# Substitutions in a nanobody against sea urchin NATD1

The nanobody covered a patch of β-strands and adjoining loops on Protein NATD1 from Euechinoidea. This surface mixed charged side chains, most of them acidic, with exposed leucines and backbone groups available for hydrogen bonding. All structures and binding effects described here were computed, not measured.

Target sequence: MFTARSICRLVSFQQIRQLNVTGGMASSKKNDLEVNHSLDRQEFFIELDPPDRGVLDYDLLSDGTVDMHHTGVPTSYRGRGIAGQLAKAAFSHFTSERTKMLLTCTYLQKYYKDHPDASPPDLITLPS

Starting nanobody: QLQLVESGGGLVQAGGSLRLSCTASGFTYRMGWFRQGPGKEREFVASIGDNGGGIYYADSVKGRFTISRDNAKNTLYLQMNSLKSEDTAVYYCAAVSERRRIAIDDPDDYDYWGKGTRVTVSS

Predicted structure:
Amino acid sequence: MFTARSICRLVSFQQIRQLNVTGGMASSKKNDLEVNHSLDRQEFFIELDPPDRGVLDYDLLSDGTVDMHHTGVPTSYRGRGIAGQLAKAAFSHFTSERTKMLLTCTYLQKYYKDHPDASPPDLITLPS
Amino acid sequence: QLQLVESGGGLVQAGGSLRLSCTASGFTYRMGWFRQGPGKEREFVASIGDNGGGIYYADSVKGRFTISRDNAKNTLYLQMNSLKSEDTAVYYCAAVSERRRIAIDDPDDYDYWGKGTRVTVSS
Repeated sequence: MFTARSICRLVSFQQIRQLNVTGGMASSKKNDLEVNHSLDRQEFFIELDPPDRGVLDYDLLSDGTVDMHHTGVPTSYRGRGIAGQLAKAAFSHFTSERTKMLLTCTYLQKYYKDHPDASPPDLITLPS
Repeated sequence: QLQLVESGGGLVQAGGSLRLSCTASGFTYRMGWFRQGPGKEREFVASIGDNGGGIYYADSVKGRFTISRDNAKNTLYLQMNSLKSEDTAVYYCAAVSERRRIAIDDPDDYDYWGKGTRVTVSS
């Protein structure tokens, strides 16, 4: 089985299962995927059939940089562009703030290589 | 209140290794290691999220130190290899008990702290 690489850190599905925090979660949306952003939880997410969620997690550093370290999409939902929608929303958000982004998530490293216009390069740091 | 107890500090020769442990009395969301060397401010060493992901290291320890945690034991670890005299410090375990917005390398954003364990690296 060929699976698209959408997980940068393993065990992601267990970690998203029951934090159950949502600021601005949209319910009952048909196939129109809405990317939500919880500032308190440092997470972009898309609600799927409960309890499933697509997530992009980041951590804040004291210099204002964000470390975008995890992208997780349940296996049954892959191939629908969910990880790409999460990435697009996160890059757009941090670029609009001119927040520096450290990309430790390997999916997001590849996303940026494939979409170099997602962010000016002066905002991007790739880990060595 | 949540309590953190460090252990594993000691005297070690340069180039040697030590493993620090920190046992928490309850659930922790994010944990980290900080250190304070003689005459220095407390500095960030490493941080880890509740799922074992979200790992970040200070540049000064990358490649030499490994942070990990065992949630079944509520225990945080720091494996320190290739120790240098500059690593001499009191090492502190710190934690945040709930998911909230923090700067993971800022000691002021961590709510709970251990008393520290001393590491001395001799030449």

Numbering runs sequentially along each chain and does not follow an antibody scheme.

At the start, the binder's CDR3 loop, from R99 to D105, lay across target residues D40 to E43 and D57 to S62. Outside that loop, binder R30 formed a salt bridge with target D59, and binder Y56 rested against target L61 and L102. Each variant was made from the running best and compared with it.

## N51->D

N51->D ranked worse than the starting design. Binder N51, in CDR2, had no lasting contact with the target, and the aspartate variant could not be placed reliably. Extra negative charge may be unwelcome near an acidic surface, but no contact confirmed that.

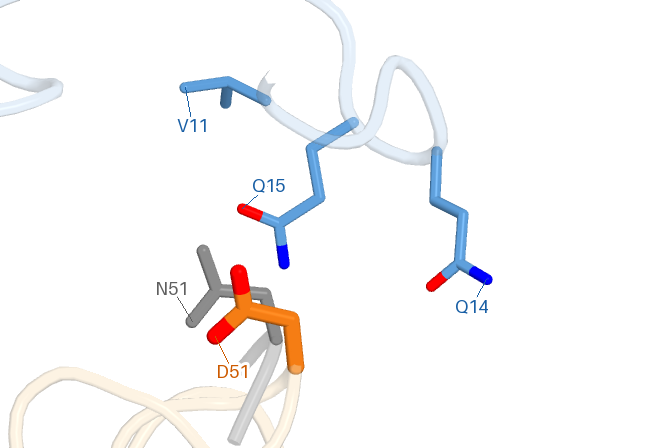
N51->D with target V11, Q14 and Q15, showing the old side chain in gray, the new one in orange and target residues in blue. Only one of the repeated predictions is pictured each time, with dashes for its possible hydrogen bonds; only those that persist from model to model count as bonds in the text.

## N51->R

With N51->R, the ranking was essentially unchanged, and the starting design remained the running best. Neither asparagine nor arginine engaged the target steadily, so the longer, positive side chain apparently found no useful partner.

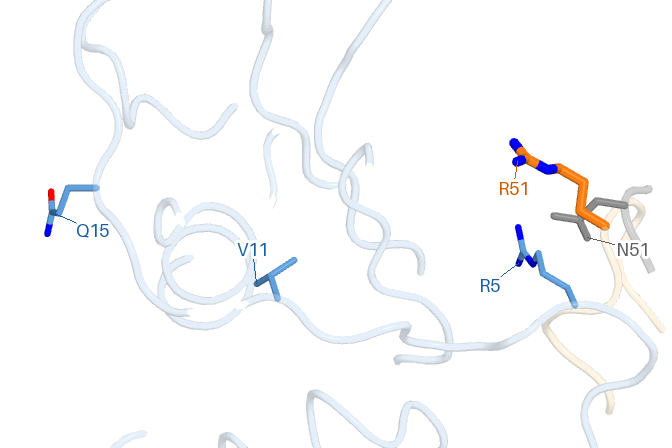
N51->R, shown with target R5, V11 and Q15.

## N51->T + D105->Y

The pair N51->T + D105->Y was predicted to weaken binding greatly. Binder D105 had nestled against target L61 and S62, hydrogen bonding to both the backbone and side chain of S62. The variant's position on the target was uncertain. Tyrosine would struggle to reproduce those short polar contacts, although its effect cannot be separated from that of the threonine.

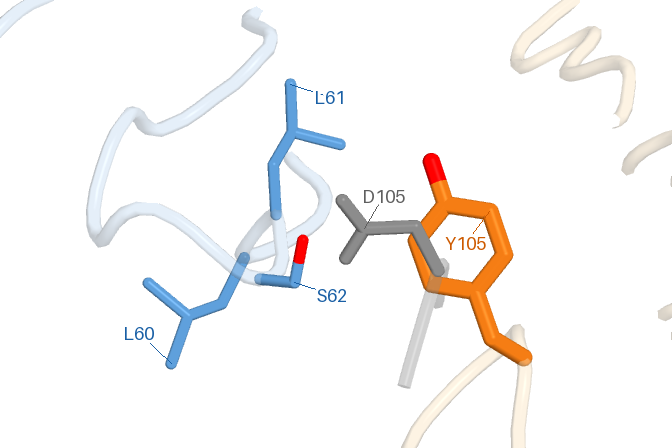
D105->Y beside target L60, L61 and S62.

## R100->I

R100->I was inferior by the score. Binder R100 had only grazed target D40 and Q42, yet with isoleucine there was no dependable binding geometry. The arginine may have contributed longer-range attraction to the acidic patch or helped shape CDR3.

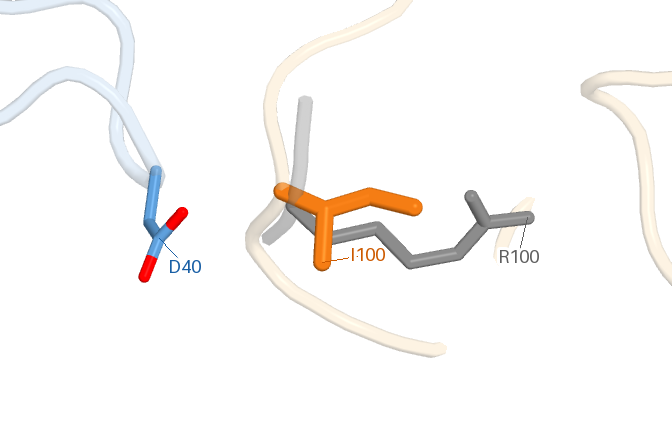
R100->I overlaid on the earlier design's pose, with target D40.

## R101->W + A103->M

Together, R101->W + A103->M ranked far worse. The backbone of binder R101 had hydrogen bonded to that of target D40, while binder A103 sat against target S62. Neither new side chain could be located with confidence. Added bulk may have lifted the loop off the surface, but either substitution could have been responsible.

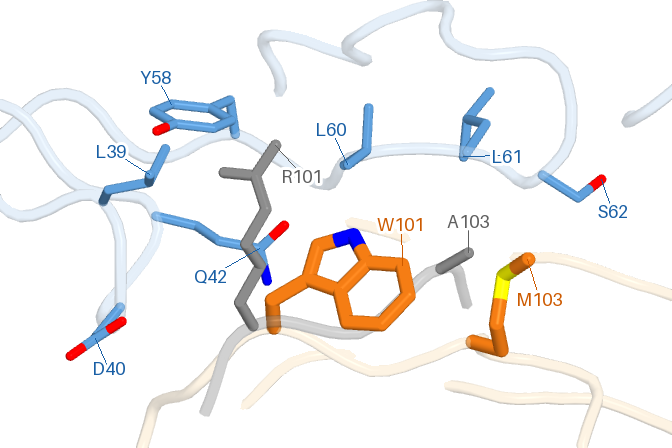
R101->W + A103->M among target L39, D40, Q42, Y58 and L60 to S62.

## I102->W

I102->W was predicted to destabilize the complex severely. Binder I102 had used its backbone to hydrogen bond with target Q42, and the tryptophan variant lacked a well-defined placement. Tryptophan offers the same backbone groups, so a plausible explanation is that its large ring disturbed the loop conformation that presented them.

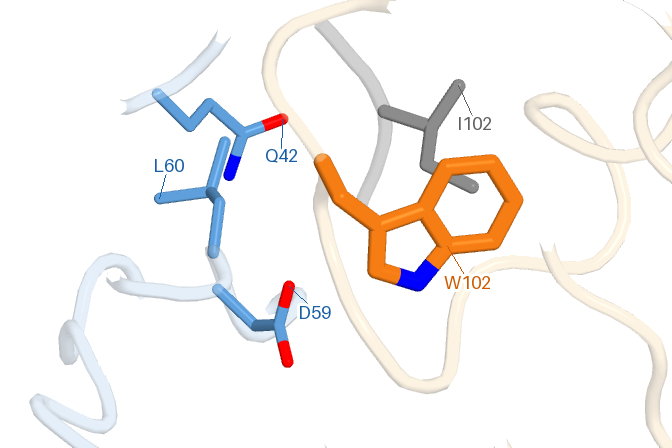
I102->W superimposed on the earlier design's pose, with target Q42, D59 and L60.

## D50->L + I55->V

D50->L + I55->V ranked better and became the running best. Binder position 50 had no steady target contact before or after. Binder I55 had brushed target D67, whereas V55 lightly touched target A4, R5 and S6 as the nanobody shifted its pose.

Such faint contacts explain little. Removing a negative charge may have suited the acidic target, or the substitutions may have reshaped CDR2, but neither was tested alone. Both were carried forward.

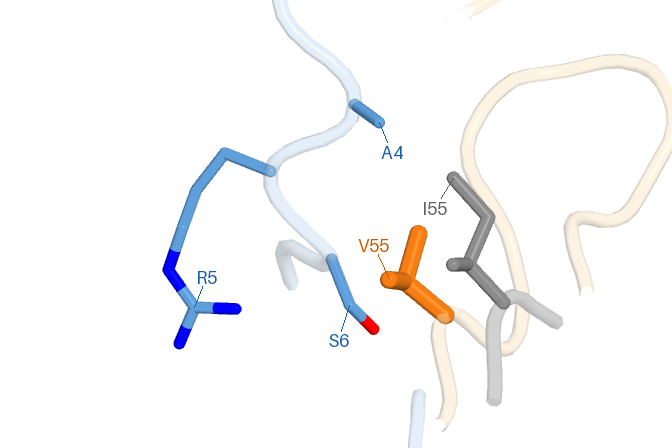
I55->V with target A4, R5 and S6.

## R99->K

R99->K was predicted to weaken binding relative to the new running best. Binder R99 had formed salt bridges with target E43 and D57. It also lay against target R41, despite their like charges, and hydrogen bonded to that residue's backbone.

Lysine preserved the contacts with R41 and D57 but lost the bridge to E43. Further along the loop, binder A103 lost the packing against target L60 that it had in the running best. Arginine's broad guanidinium group can probably span these acids in a way that lysine's single amino group cannot.

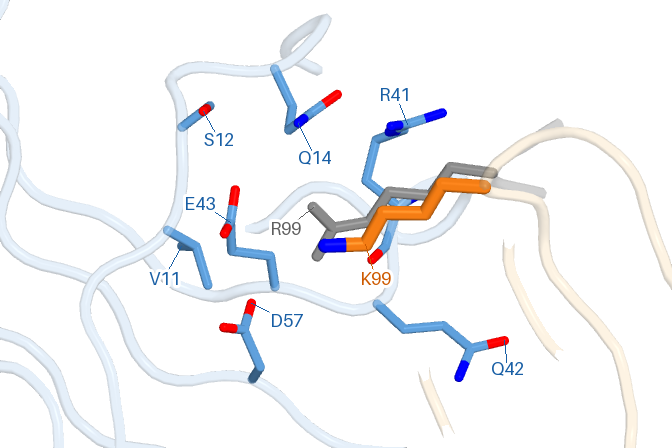
R99->K with target residues including R41, Q42, E43 and D57.

## D105->F

By the score, D105->F was far inferior. In the running best, binder D105 sat against target S62 and hydrogen bonded to its backbone and side chain. With phenylalanine, the complex had no reliable arrangement. A phenyl ring cannot replace a carboxylate as a hydrogen bond acceptor, so this single substitution supports the idea that the site suits a compact, polar residue.

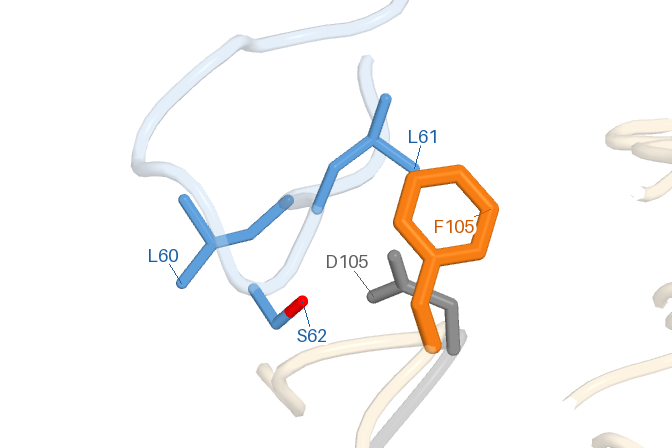
D105->F laid over the earlier design's pose, with target L60, L61 and S62.

## G49->N

G49->N was predicted to stabilize the complex and joined the running best. Binder G49 had made no persistent target contact, while the asparagine just reached target H69. The pose shifted again, and binder A103 gave up its packing against target L60. The new contact seems too light to explain the gain alone, and replacing a flexible glycine may also have steadied CDR2.

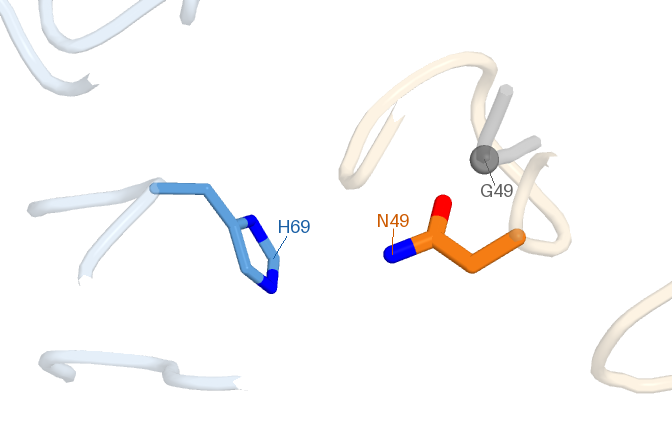
G49->N near target H69.

## Y29->V

The Y29->V variant ranked far worse. Neither tyrosine nor valine held a steady contact with the target, so the contacts do not explain the loss. The aromatic side chain might have supported the binder's own loops, including neighbouring R30.

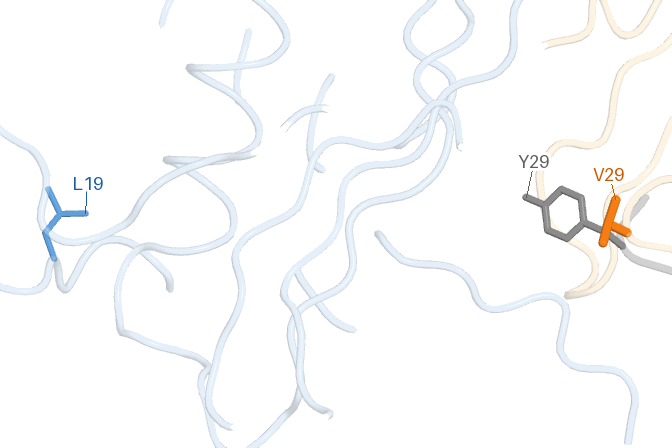
Y29->V, drawn with target L19.

## R100->N

A large weakening of binding was predicted for R100->N. Binder R100 again only skimmed target D40 and Q42, and the asparagine variant could not be positioned with any certainty. As with isoleucine, both charge and length were lost, and polarity alone apparently did not compensate.

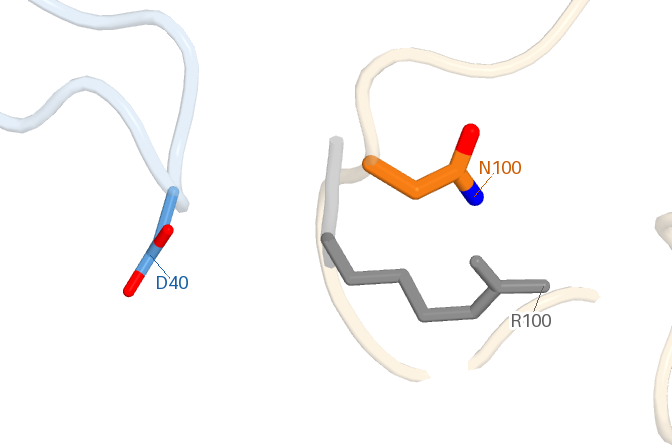
R100->N with target D40.

## Y29->F + I102->F

Y29->F + I102->F was predicted to destabilize the complex greatly. Binder Y29 had no steady target partner, while the backbone of binder I102 had bonded to target Q42. The variant's geometry was too doubtful to assign new contacts. The result fits a poor tolerance for rings at position 102, though removing the hydroxyl of Y29 may also have mattered.

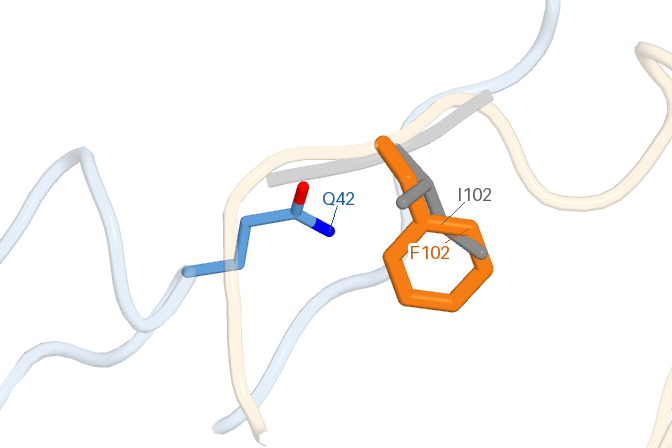
I102->F beside target Q42.

## N51->S

N51->S was superior by the score and was carried forward. Serine, like asparagine, made no lasting target contact, but the backbone of nearby binder G53 gained a hydrogen bond to target H69. The smaller side chain may have let this glycine-rich turn settle against the target. Aspartate and arginine had brought no benefit here, although they were tried before the other CDR2 substitutions were in place.

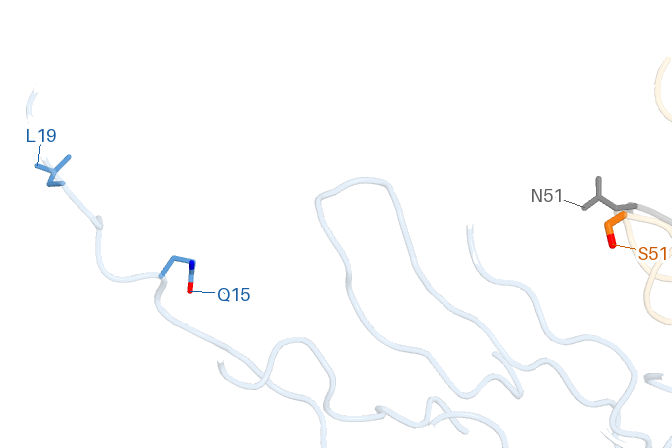
N51->S, shown with target Q15 and L19.

## R100->K

R100->K ranked far worse and was not kept. Binder R100 had made only glancing contact with target D40 and Q42, and the lysine variant had no trustworthy placement. Because lysine is also positive, charge alone cannot account for this position. Taken with isoleucine and asparagine, the result suggests a role for arginine's shape or hydrogen bonding, perhaps within the binder itself.

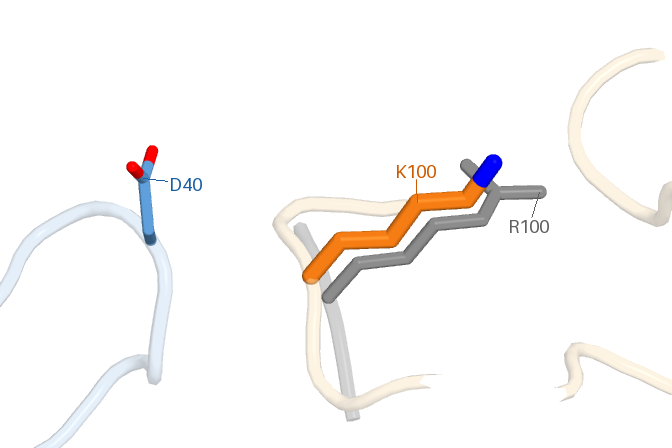
R100->K near target D40.

## The overall best design

The best design carried G49->N + D50->L + N51->S + I55->V. It ranked far better than the start, and its interface was predicted with confidence.

Final nanobody: QLQLVESGGGLVQAGGSLRLSCTASGFTYRMGWFRQGPGKEREFVASINLSGGGVYYADSVKGRFTISRDNAKNTLYLQMNSLKSEDTAVYYCAAVSERRRIAIDDPDDYDYWGKGTRVTVSS

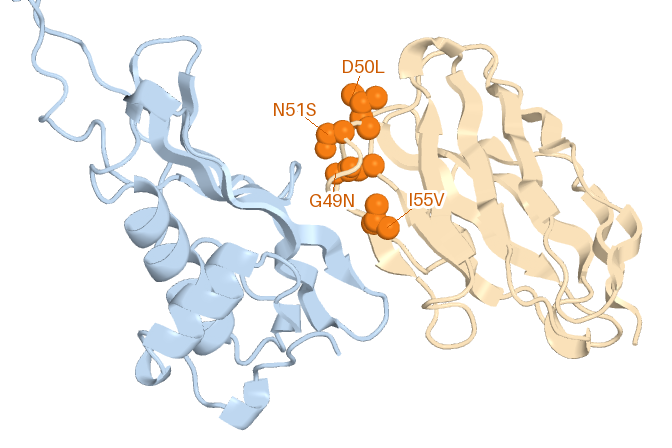
The whole final complex, with the target in pale blue, the binder in pale orange and side chains that differ from the start as orange spheres.

## What this target wants from a binder

The predictions favored a CDR3 that matched both the target's charges and its exposed backbone. Binder R99 bridged target E43 and D57, while the backbones of binder R101, I102 and I104 bonded to target D40, Q42 and L60, respectively. Small A103 and the carboxylate of D105 fitted against target S62.

Binder I104 and Y56 supplied hydrophobic cover for target L61, with Y56 also reaching L102, and binder R30 paired with target D59. These binder positions were never varied, so their importance is inferred from contacts alone.

In CDR2, the predictions favored asparagine at 49, serine at 51, and leucine at 50 together with valine at 55. With these in place, the binder's G53 backbone bonded to target H69.

The predictions argued against aromatic rings at binder positions 102 and 105, the bulky pair at 101 and 103, aspartate at 51, and lysine at 99. They also favored keeping R100 and Y29, which were costly to replace despite having little or no contact with the target.